Scientist: The target is a bacterial response regulator, with this sequence: MSEQPIDQPNDPSLKQPISIVLIEDNPTDAELTIRALRRGRIGNNIQLLQDGAEALDFLFCRGEYTHRSMRNQPKVILLDLKLPRVSGLEVLRELKSDPRTQMIQLWC

The starting antibody Fv, numbered sequentially along each chain, is: VH: QVQLQESGPGLVKPSETLSLTCSVSGAITLFYFYIWIRQPAGKGLEWIGRFELNVEPAYNPSLRSRVTMSVDTSKNQFSLKLTSVTAADTAVYYCARREKDYGEARGIDYWGQGTLVTVSS VL: DIQMTQSPATLSASVGDRVSITCRASQSISDRLAWYQQKPGKAPKLLIYKASSLQSGVPSRFSGSGSGSEFTLTISSLQPDDFAIYYCQQIYVAHNTFGQGTKVEIK

Modelled complex:
Amino acid sequence: MSEQPIDQPNDPSLKQPISIVLIEDNPTDAELTIRALRRGRIGNNIQLLQDGAEALDFLFCRGEYTHRSMRNQPKVILLDLKLPRVSGLEVLRELKSDPRTQMIQLWC
Amino acid sequence: QVQLQESGPGLVKPSETLSLTCSVSGAITLFYFYIWIRQPAGKGLEWIGRFELNVEPAYNPSLRSRVTMSVDTSKNQFSLKLTSVTAADTAVYYCARREKDYGEARGIDYWGQGTLVTVSS
Amino acid sequence: DIQMTQSPATLSASVGDRVSITCRASQSISDRLAWYQQKPGKAPKLLIYKASSLQSGVPSRFSGSGSGSEFTLTISSLQPDDFAIYYCQQIYVAHNTFGQGTKVEIK
């Protein structure tokens, strides 16, 4: 299968880039953070990930996110280090150990 | 209690575009996947694709070249277009919603009632 | 893509019977499996999620088991309301494929 049509300028994935990925398991904290970001006019396209395993699948285009492209990465990741199951430190380690993701700006 | 309702033409001519809209009684939010599924008469369920806010849609690979999903959050609607239809696209089309909960692996608990689309000359 | 294969295709049973339907995935899907019931002219209804978790409002005679690549839906004592078509679905990877369905019909 060819991926060339997905890379063209009219690809829908290129029209709605993700500015910020927020990794936060607590929905109340996530809501408050999203509202604060919007009040400060920091990024219009915020993606919420509530689980470290989901975050790795999303950022590395695995699992339910195999349709994503490694070219469509966020500018900033806001990472809660205290996540259940897959910790934020494990997420941080994976992101920093891969040259495709190691340059994304991370805020803990 | 969210409710989903499909709307659109029930009859589409071959080679034309099938166009459907799902009206959601609540807001379209980051917390859900919004899904299209179809079922030809007497046959099984076929997943068409899913939408989530701010992320490119995922599509069934066998339909990907012909399918487009879109959203209008101000109207709480999401839509399906399927181009170049044939008789094989005759089916009941469902819109649906699934909670994004990676730890709980939630299934599809909210379905529209379904709408029959017939492709016929 | 992950293929989901159900067996049997049709199951004839009597009220009160214990019945089981199997669903096999072409690769491991962990516990990322849901079961649905569909009656004629109606949308599917979710029964089981995460392989074995019972959806709210679903009678306790329904249960799910399995992990990896083989899963079972069991109805412990079949009721008249349970004659329907049953589908499994994996939600492990994008393109959340359904099984082909199992019709449970009255004997």
């Amino acid at each position: 299968m060819s991926e060339q049509p997905i890379d063209q300028p009219n690809d829908p994935s290129l029209k709605q880039p993700i500015s910020i990925v927020l990794i936060e398991d607590n929905p109340t904290d996530a809501e408050l953070t999203i509202r604060a970001l919007r009040r400060g006019r920091i990024g219009n396209n915020i993606q919420l990930l509530q689980d470290g395993a989901e975050a790795l699948d999303f950022l590395f285009c695995r699992g339910e996110y195999t349709h994503r492209s490694m070219r469509n990465q966020p500018k900033v990741i806001l990472l809660d280090l205290k996540l259940p199951r897959v910790s934020g430190l494990e997420v941080l380690r994976e992101l920093k150990s891969d040259p495709r993701t190691q340059m994304i700006q991370l805020w803990c | 209690q969210v409710q989903l309702q499909e709307s659109g033409p029930g009859l589409v001519k071959p080679s034309e575009t099938l166009s459907l809209t799902c009206s959601v009684s609540g807001a379209i939010t980051l917390f859900y996947f919004y899904i299209w599924i179809r079922q030809p008469a007497g046959k099984g369920l076929e997943w068409i694709g899913r939408f989530e806010l701010n992320v490119e849609p995922a599509y069934n690979p066998s339909l990907r070249s012909r399918v487009t999903m879109s959203v209008d959050t101000s109207k709480n609607q999401f839509s399906l277009k399927l181009t170049s239809v044939t008789a094989a696209d005759t089916a009941v089309y469902y819109c649906a919603r699934r909670e994004k909960d990676y730890g709980e692996a939630r299934g599809i608990d909210y379905w529209g009632q379904g709408t029959l689309v017939t492709v016929s000359s | 893509d992950i293929q989901m294969t159900q067996s049997p295709a049709t199951l004839s049973a009597s009220v009160g019977d214990r019945v089981s339907i199997t669903c096999r995935a072409s690769q491991s899907i962990s516990d990322r499996l849901a079961w649905y019931q569909q009656k004629p002219g109606k949308a599917p209804k979710l029964l089981i999620y995460k392989a074995s978790s019972l959806q709210s409002g679903v009678p306790s005679r329904f249960s799910g088991s399995g992990s990896g690549s083989e899963f079972t839906l069991t109805i412990s004592s079949l009721q008249p309301d349970d004659f329907a078509i049953y589908y499994c679905q994996q939600i492990y990877v994008a393109h959340n494929t359904f099984g082909q369905g199992t019709k449970v019909e009255i004997k």

Colleague: Every structure and effect here comes from a computer prediction, with nothing measured in a lab.

Scientist: What does heavy p.Leu30Asn do in the first round?

Colleague: Predicted binding is essentially unchanged, so the starting design remains the baseline. Heavy Leu30 only grazes target Ile34, Ile46 and Gln47, and the asparagine sits just as loosely by target Ile46 and Leu48. With so little contact, trading a hydrophobic side chain for a polar one probably costs little.

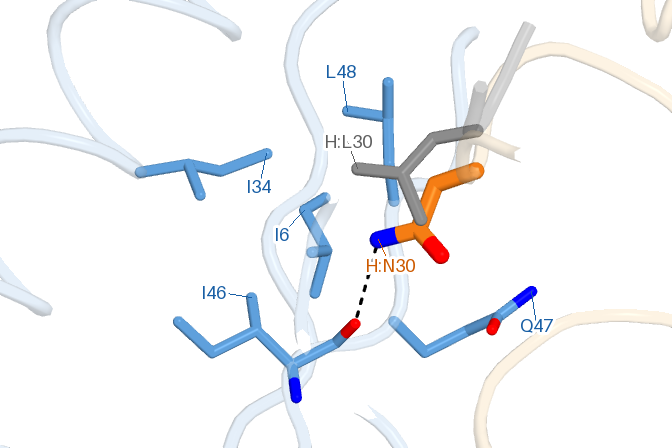
Heavy p.Leu30Asn, with the old side chain in gray, the new one in orange and target residues, including Ile34, Ile46 and Leu48, in blue. Dashes in these pictures mark polar contacts in a single prediction; the text follows the consensus of the predictions, so the two can differ.

Scientist: What about heavy p.Asn54Asp + light p.Tyr92Leu?

Colleague: Predicted binding is greatly reduced. In the baseline, heavy Asn54 rests against target Asn45 and hydrogen-bonds to the backbone of target Ile46, while light Tyr92 brushes target Gly63 and Glu64. The variant cannot be placed reliably. Aspartate lacks asparagine's hydrogen-bond donor, which may matter here, but either edit could be responsible.

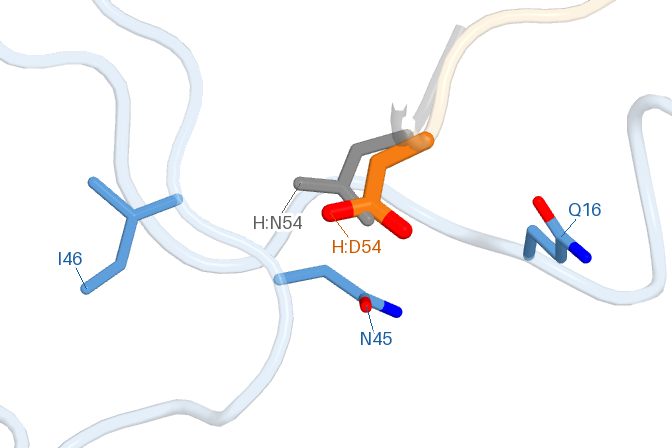
Heavy p.Asn54Asp overlaid on the baseline pose, near target Asn45 and Ile46.

Scientist: And heavy p.Arg98His on its own?

Colleague: That sharply reduces predicted binding. Heavy Arg98, in CDR-H3, forms a salt bridge with Glu64 in a target loop. Histidine is shorter and mostly uncharged, so it probably cannot keep that bridge, though there is no trustworthy model of the variant to confirm it.

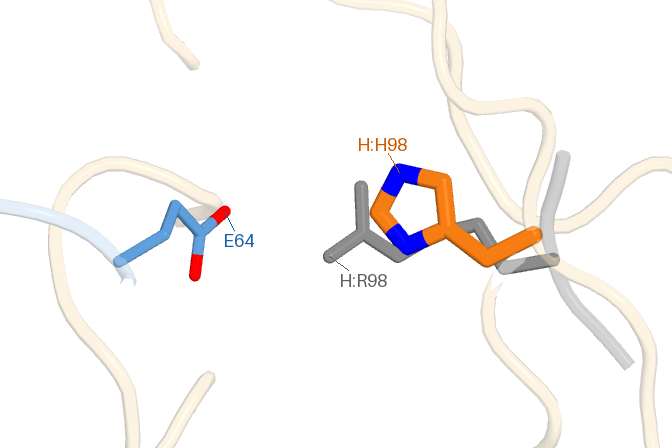
Heavy p.Arg98His beside target Glu64.

Scientist: How does heavy p.Leu53Phe + heavy p.Glu56Pro fare in CDR-H2?

Colleague: Predicted binding is reduced, and the variant's placement is uncertain. Heavy Leu53 hardly reaches target Gln47, but heavy Glu56 lies against target His67 and Arg68, hydrogen-bonding to His67 through its own backbone and also to the backbone of target Ser69. Proline removes a backbone NH and constrains the loop, which could upset that arrangement. The bulkier phenylalanine may contribute too.

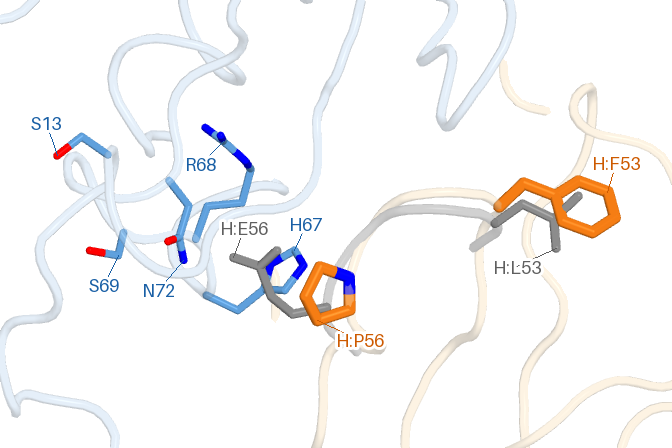
Heavy p.Leu53Phe + heavy p.Glu56Pro, with target His67, Arg68 and Ser69.

Scientist: What happens with light p.Val93Leu?

Colleague: The edit reduces predicted binding. Light Val93, in CDR-L3, sits against target Gly63, and the leucine's contacts cannot be assigned with confidence. Touching a glycine means lying close to the target's backbone, so a longer hydrophobic side chain may fit poorly.

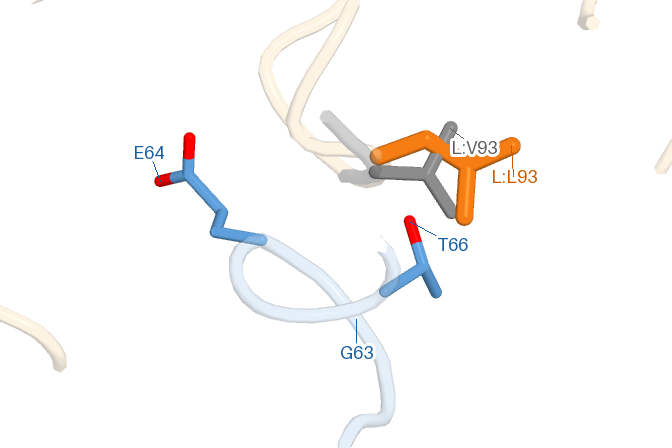
Light p.Val93Leu superimposed on the baseline pose, by target Gly63, Glu64 and Thr66.

Scientist: And heavy p.Phe31Tyr, in CDR-H1?

Colleague: Predicted binding is improved, and this becomes the baseline. The ring keeps its contact with Leu48 on a target strand, while the added hydroxyl hydrogen-bonds to Glu31 on a target helix. Neighboring heavy Leu30 also settles against target Ile34. The gain plausibly comes from adding a polar contact without sacrificing the aromatic packing.

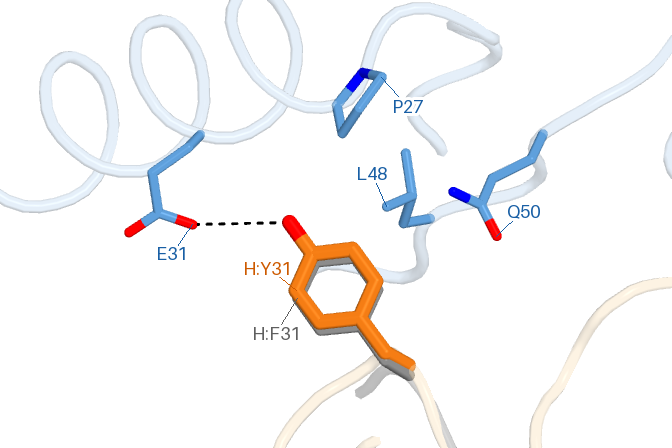
Heavy p.Phe31Tyr among target Pro27, Glu31, Leu48 and Gln50.

Scientist: From there, what does heavy p.Asn54Ser + heavy p.Tyr102Asn give?

Colleague: Greatly reduced predicted binding, with no dependable model of the complex. Heavy Asn54 contacts target Asn45 and Ile46, bonding to the latter's backbone. In CDR-H3, heavy Tyr102 lies along target helix residues Ala53, Glu54 and Asp57, and hydrogen-bonds to Asp57. Both replacements are smaller and may fall short of these partners, but their effects cannot be separated.

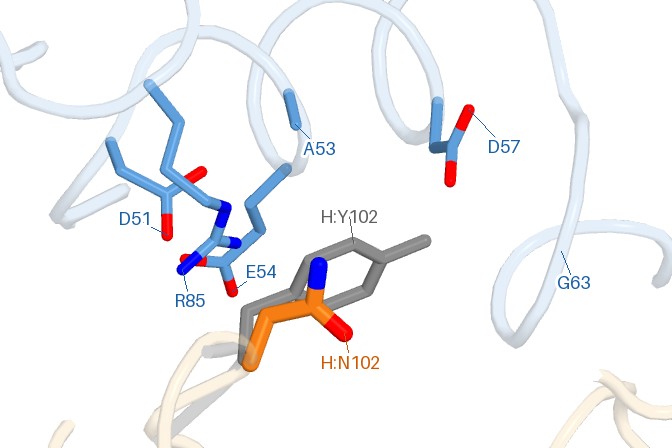
Heavy p.Tyr102Asn overlaid on the baseline pose, facing target Ala53, Glu54 and Asp57.

Scientist: How about heavy p.Phe33Trp + light p.Ile91Leu?

Colleague: Here predicted binding is strongly reduced. Heavy Phe33 skims target Glu64 and Tyr65, and light Ile91 skims the same glutamate. Such faint contacts do not explain the loss, and the variant's position is unresolved. Crowding of that target loop by the larger tryptophan is only a guess.

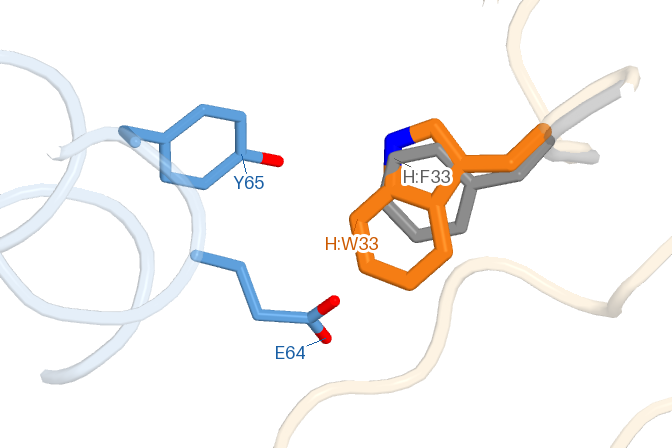
Heavy p.Phe33Trp placed on the baseline pose, beside target Glu64 and Tyr65.

Scientist: What comes of heavy p.Asn54Ser + heavy p.Gly103Tyr?

Colleague: Predicted binding is again greatly reduced, and no clear pose emerges. Serine may lose the bond from heavy Asn54 to the backbone of target Ile46. Heavy Gly103 just brushes target Asp51, and tyrosine there adds bulk while restricting the backbone. Each replacement of heavy Asn54 so far accompanies a large loss, though always alongside another edit.

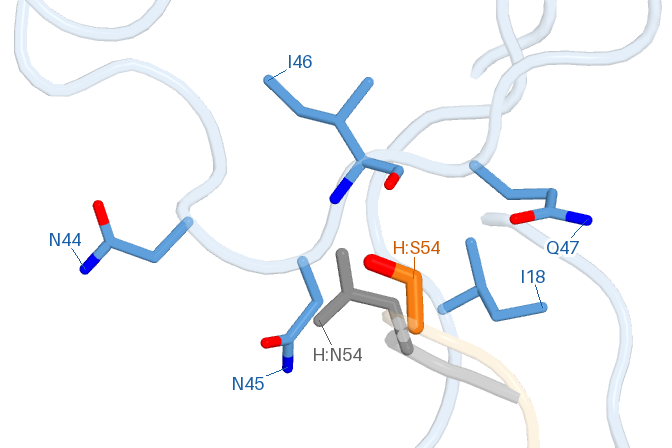
Heavy p.Asn54Ser overlaid on the baseline pose, near target Asn45, Ile46 and Gln47.

Scientist: And the round with heavy p.Tyr31Phe + light p.Ala94Gly?

Colleague: The pair reduces predicted binding. Heavy Phe31 touches target Pro27 and Leu48 but cannot hydrogen-bond to target Glu31. Light Gly94 keeps the backbone bond to target Gly63, yet loses alanine's backbone bond to target Thr66 and its packing against target His67. This agrees with the earlier preference for tyrosine, although the missing alanine methyl may also count.

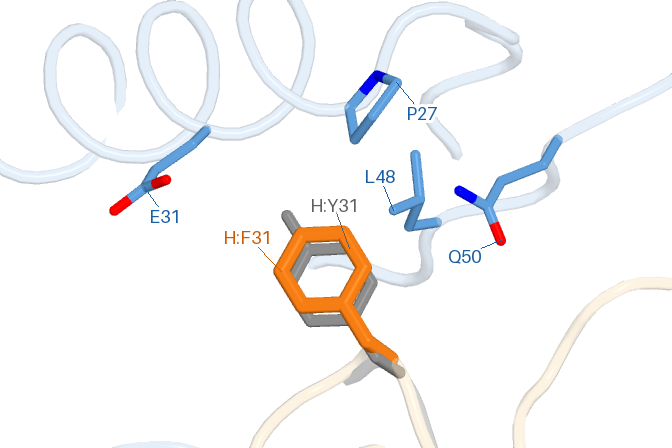
Heavy p.Tyr31Phe with target Pro27, Glu31 and Leu48.

Scientist: What is the effect of heavy p.Ala58Asn + heavy p.Gly103Asp?

Colleague: A large reduction in predicted binding, leaving the new contacts unknown. Heavy Ala58 tucks against target His67, where a larger polar group may not fit. Heavy Gly103 lies near target Asp51, so an aspartate could bring two negative charges together. Either might account for the loss.

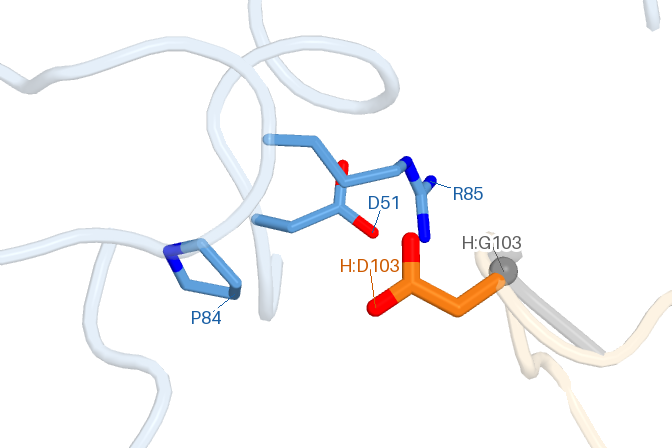
Heavy p.Gly103Asp superimposed on the baseline pose, near target Asp51, Pro84 and Arg85.

Scientist: What about heavy p.Glu52Gln + light p.Val93Asn?

Colleague: Together they improve predicted binding, and both join heavy Tyr31 in the baseline. Heavy Glu52 hydrogen-bonds to target Gln47, whereas the glutamine bonds to and rests against target Tyr65. Light Asn93, like the valine, only grazes target Gly63, Glu64 and Thr66.

Elsewhere, salt bridges appear from heavy Lys100 to target Glu54 and from light Arg32 to target Glu64, whose backbone also gains a hydrogen bond from heavy Tyr102. Removing a negative charge may suit this acidic surface, but neither edit is tested alone.

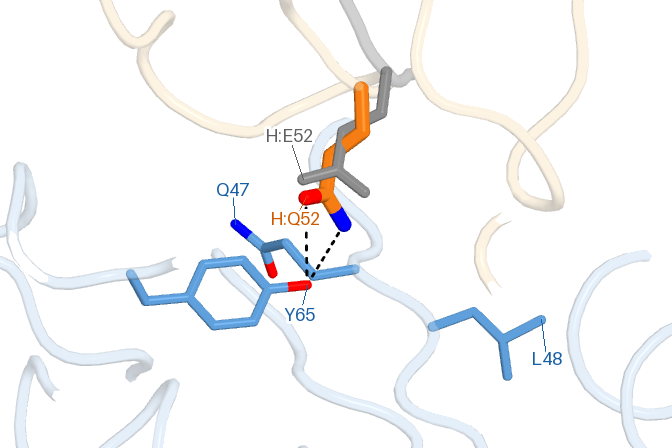
Heavy p.Glu52Gln beside target Gln47, Leu48 and Tyr65.

Scientist: How does heavy p.Arg50Lys + heavy p.Val55Arg compare with that baseline?

Colleague: Its predicted binding is much reduced, and it has no reliable placement. Heavy Arg50 holds target Glu64 through both a salt bridge and a hydrogen bond to its backbone, which lysine may struggle to reproduce. Heavy Val55 nestles against target Gln47 and Phe58, a spot that probably suits a compact hydrophobic group better than a long, charged one.

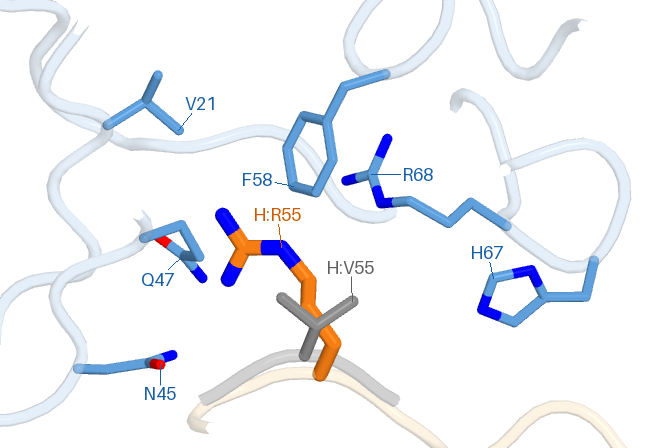
Heavy p.Val55Arg overlaid on the baseline pose, among target Gln47, Phe58 and Arg68.

Scientist: And heavy p.Leu53Val + light p.Ala94Asn?

Colleague: They reduce predicted binding severely. Heavy position 53 merely swaps a faint contact with target Ile46 for one with target Gln47. Light Asn94 still lies against target His67, and bonds to target Thr66 through its side chain where alanine uses its backbone. Heavy Tyr102 loses its bond to the backbone of target Glu64. That hints at a shifted fit, but these modest changes do not fully explain the drop.

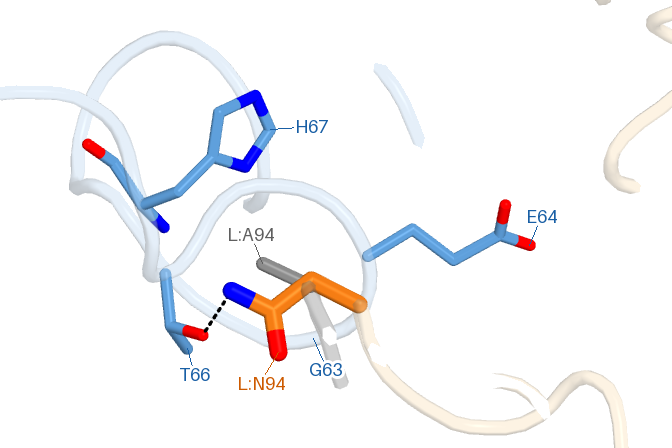
Light p.Ala94Asn next to target Gly63, Glu64, Thr66 and His67.

Scientist: What does heavy p.Arg50Asp + heavy p.Gly103Ala do?

Colleague: Predicted binding is reduced. Heavy Asp50 makes no lasting target contact, giving up both of arginine's links to target Glu64. Heavy Ala103 brushes target Asp51 and Arg85 just as glycine does. The charge reversal near a glutamate is therefore the likelier cause, though this round does not isolate it.

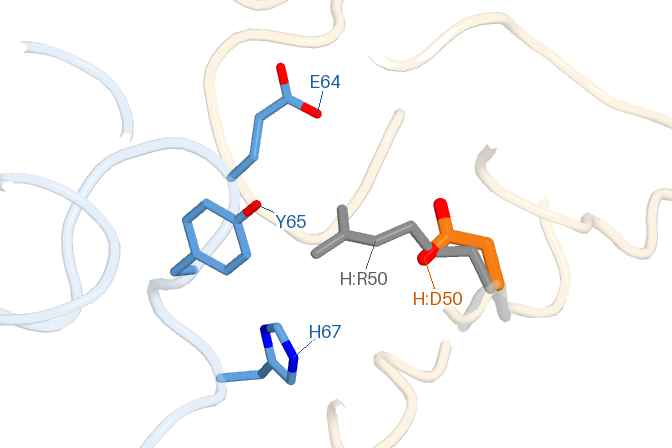
Heavy p.Arg50Asp with target Glu64, Tyr65 and His67.

Scientist: How does heavy p.Ala58Asp + heavy p.Tyr102Leu turn out?

Colleague: With predicted binding greatly reduced and the pose uncertain. In the baseline, heavy Tyr102 spans target Ala53, Glu54, Asp57, Glu64 and Tyr65, hydrogen-bonding to Asp57 and the Glu64 backbone. Leucine has neither the ring nor the hydroxyl for that role. Aspartate also puts a charge where heavy Ala58 meets target His67, so both edits could hurt.

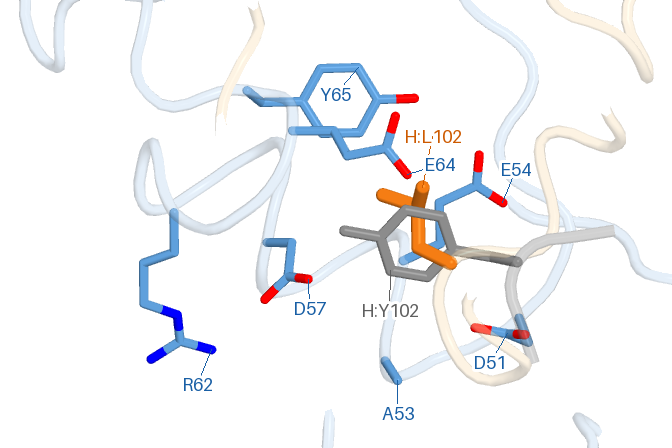
Heavy p.Tyr102Leu among target Ala53, Glu54, Asp57, Glu64 and Tyr65.

Scientist: What happens with light p.Ile91Leu + light p.Tyr92His?

Colleague: Predicted binding is improved, and both edits enter the baseline. The local contacts do not show why: light Leu91 still only skims target Glu64, and light His92 grazes target Gly63 and Glu64 without tyrosine's backbone bond to the latter.

The benefit may be indirect. Light Asn96 gains a hydrogen bond to target Glu64 and heavy Glu104 a salt bridge to target Arg85, although light Lys50 now brings a like charge near that arginine. Light p.Ile91Leu also appears in the earlier loss with heavy p.Phe33Trp, which suggests the tryptophan or the different background is at fault there.

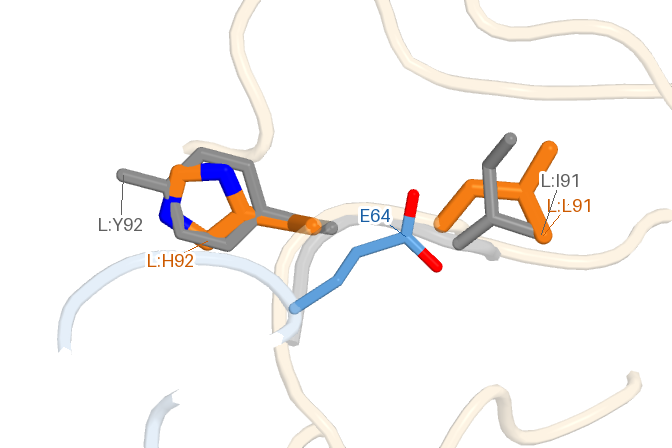
Light p.Ile91Leu + light p.Tyr92His beside target Glu64.

Scientist: Which design is best overall?

Colleague: The one carrying heavy p.Phe31Tyr + heavy p.Glu52Gln + light p.Ile91Leu + light p.Tyr92His + light p.Val93Asn. Its predicted binding is greatly improved over the start, and its interface is modelled with confidence. Its sequence is: VH: QVQLQESGPGLVKPSETLSLTCSVSGAITLYYFYIWIRQPAGKGLEWIGRFQLNVEPAYNPSLRSRVTMSVDTSKNQFSLKLTSVTAADTAVYYCARREKDYGEARGIDYWGQGTLVTVSS VL: DIQMTQSPATLSASVGDRVSITCRASQSISDRLAWYQQKPGKAPKLLIYKASSLQSGVPSRFSGSGSGSEFTLTISSLQPDDFAIYYCQQLHNAHNTFGQGTKVEIK

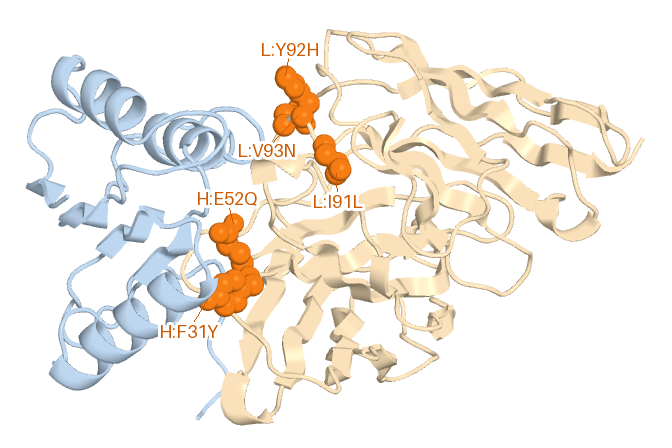
The whole final complex, with the target in pale blue, the binder in pale orange and the side chains that differ from the start as orange spheres.

Scientist: So what does this target want from a binder?

Colleague: The predictions favor positive charges and hydrogen-bond donors around target Glu64, supplied by heavy Arg50, heavy Arg98, light Arg32 and light Asn96. They favor tyrosine at heavy 102, linking that loop to the helix bearing target Asp57, with salt bridges from heavy Lys100 and Glu104 on either side. Tyrosine is also preferred at heavy 31, over target Leu48, although its bond to target Glu31 is absent from the final model.

In CDR-H2, the favored pattern is neutral amides at heavy 52 and 54, facing target Tyr65 and the Ile46 backbone, compact heavy Val55 against target Phe58, and heavy Glu56 paired with target Arg68. Small alanines at heavy 58 and light 94 sit against target His67. The heavy framework also meets the target's N-terminal residues in the final model, but no edit tests that contact.

The clearest changes to avoid are histidine at heavy 98 and leucine at light 93, since each alone reduces predicted binding. With less certainty, the paired edits argue against replacing heavy Arg50, Asn54 or Tyr102, putting proline at heavy 56, swapping out light Ala94, or adding bulk or charge at heavy 33, 55, 58 and 103.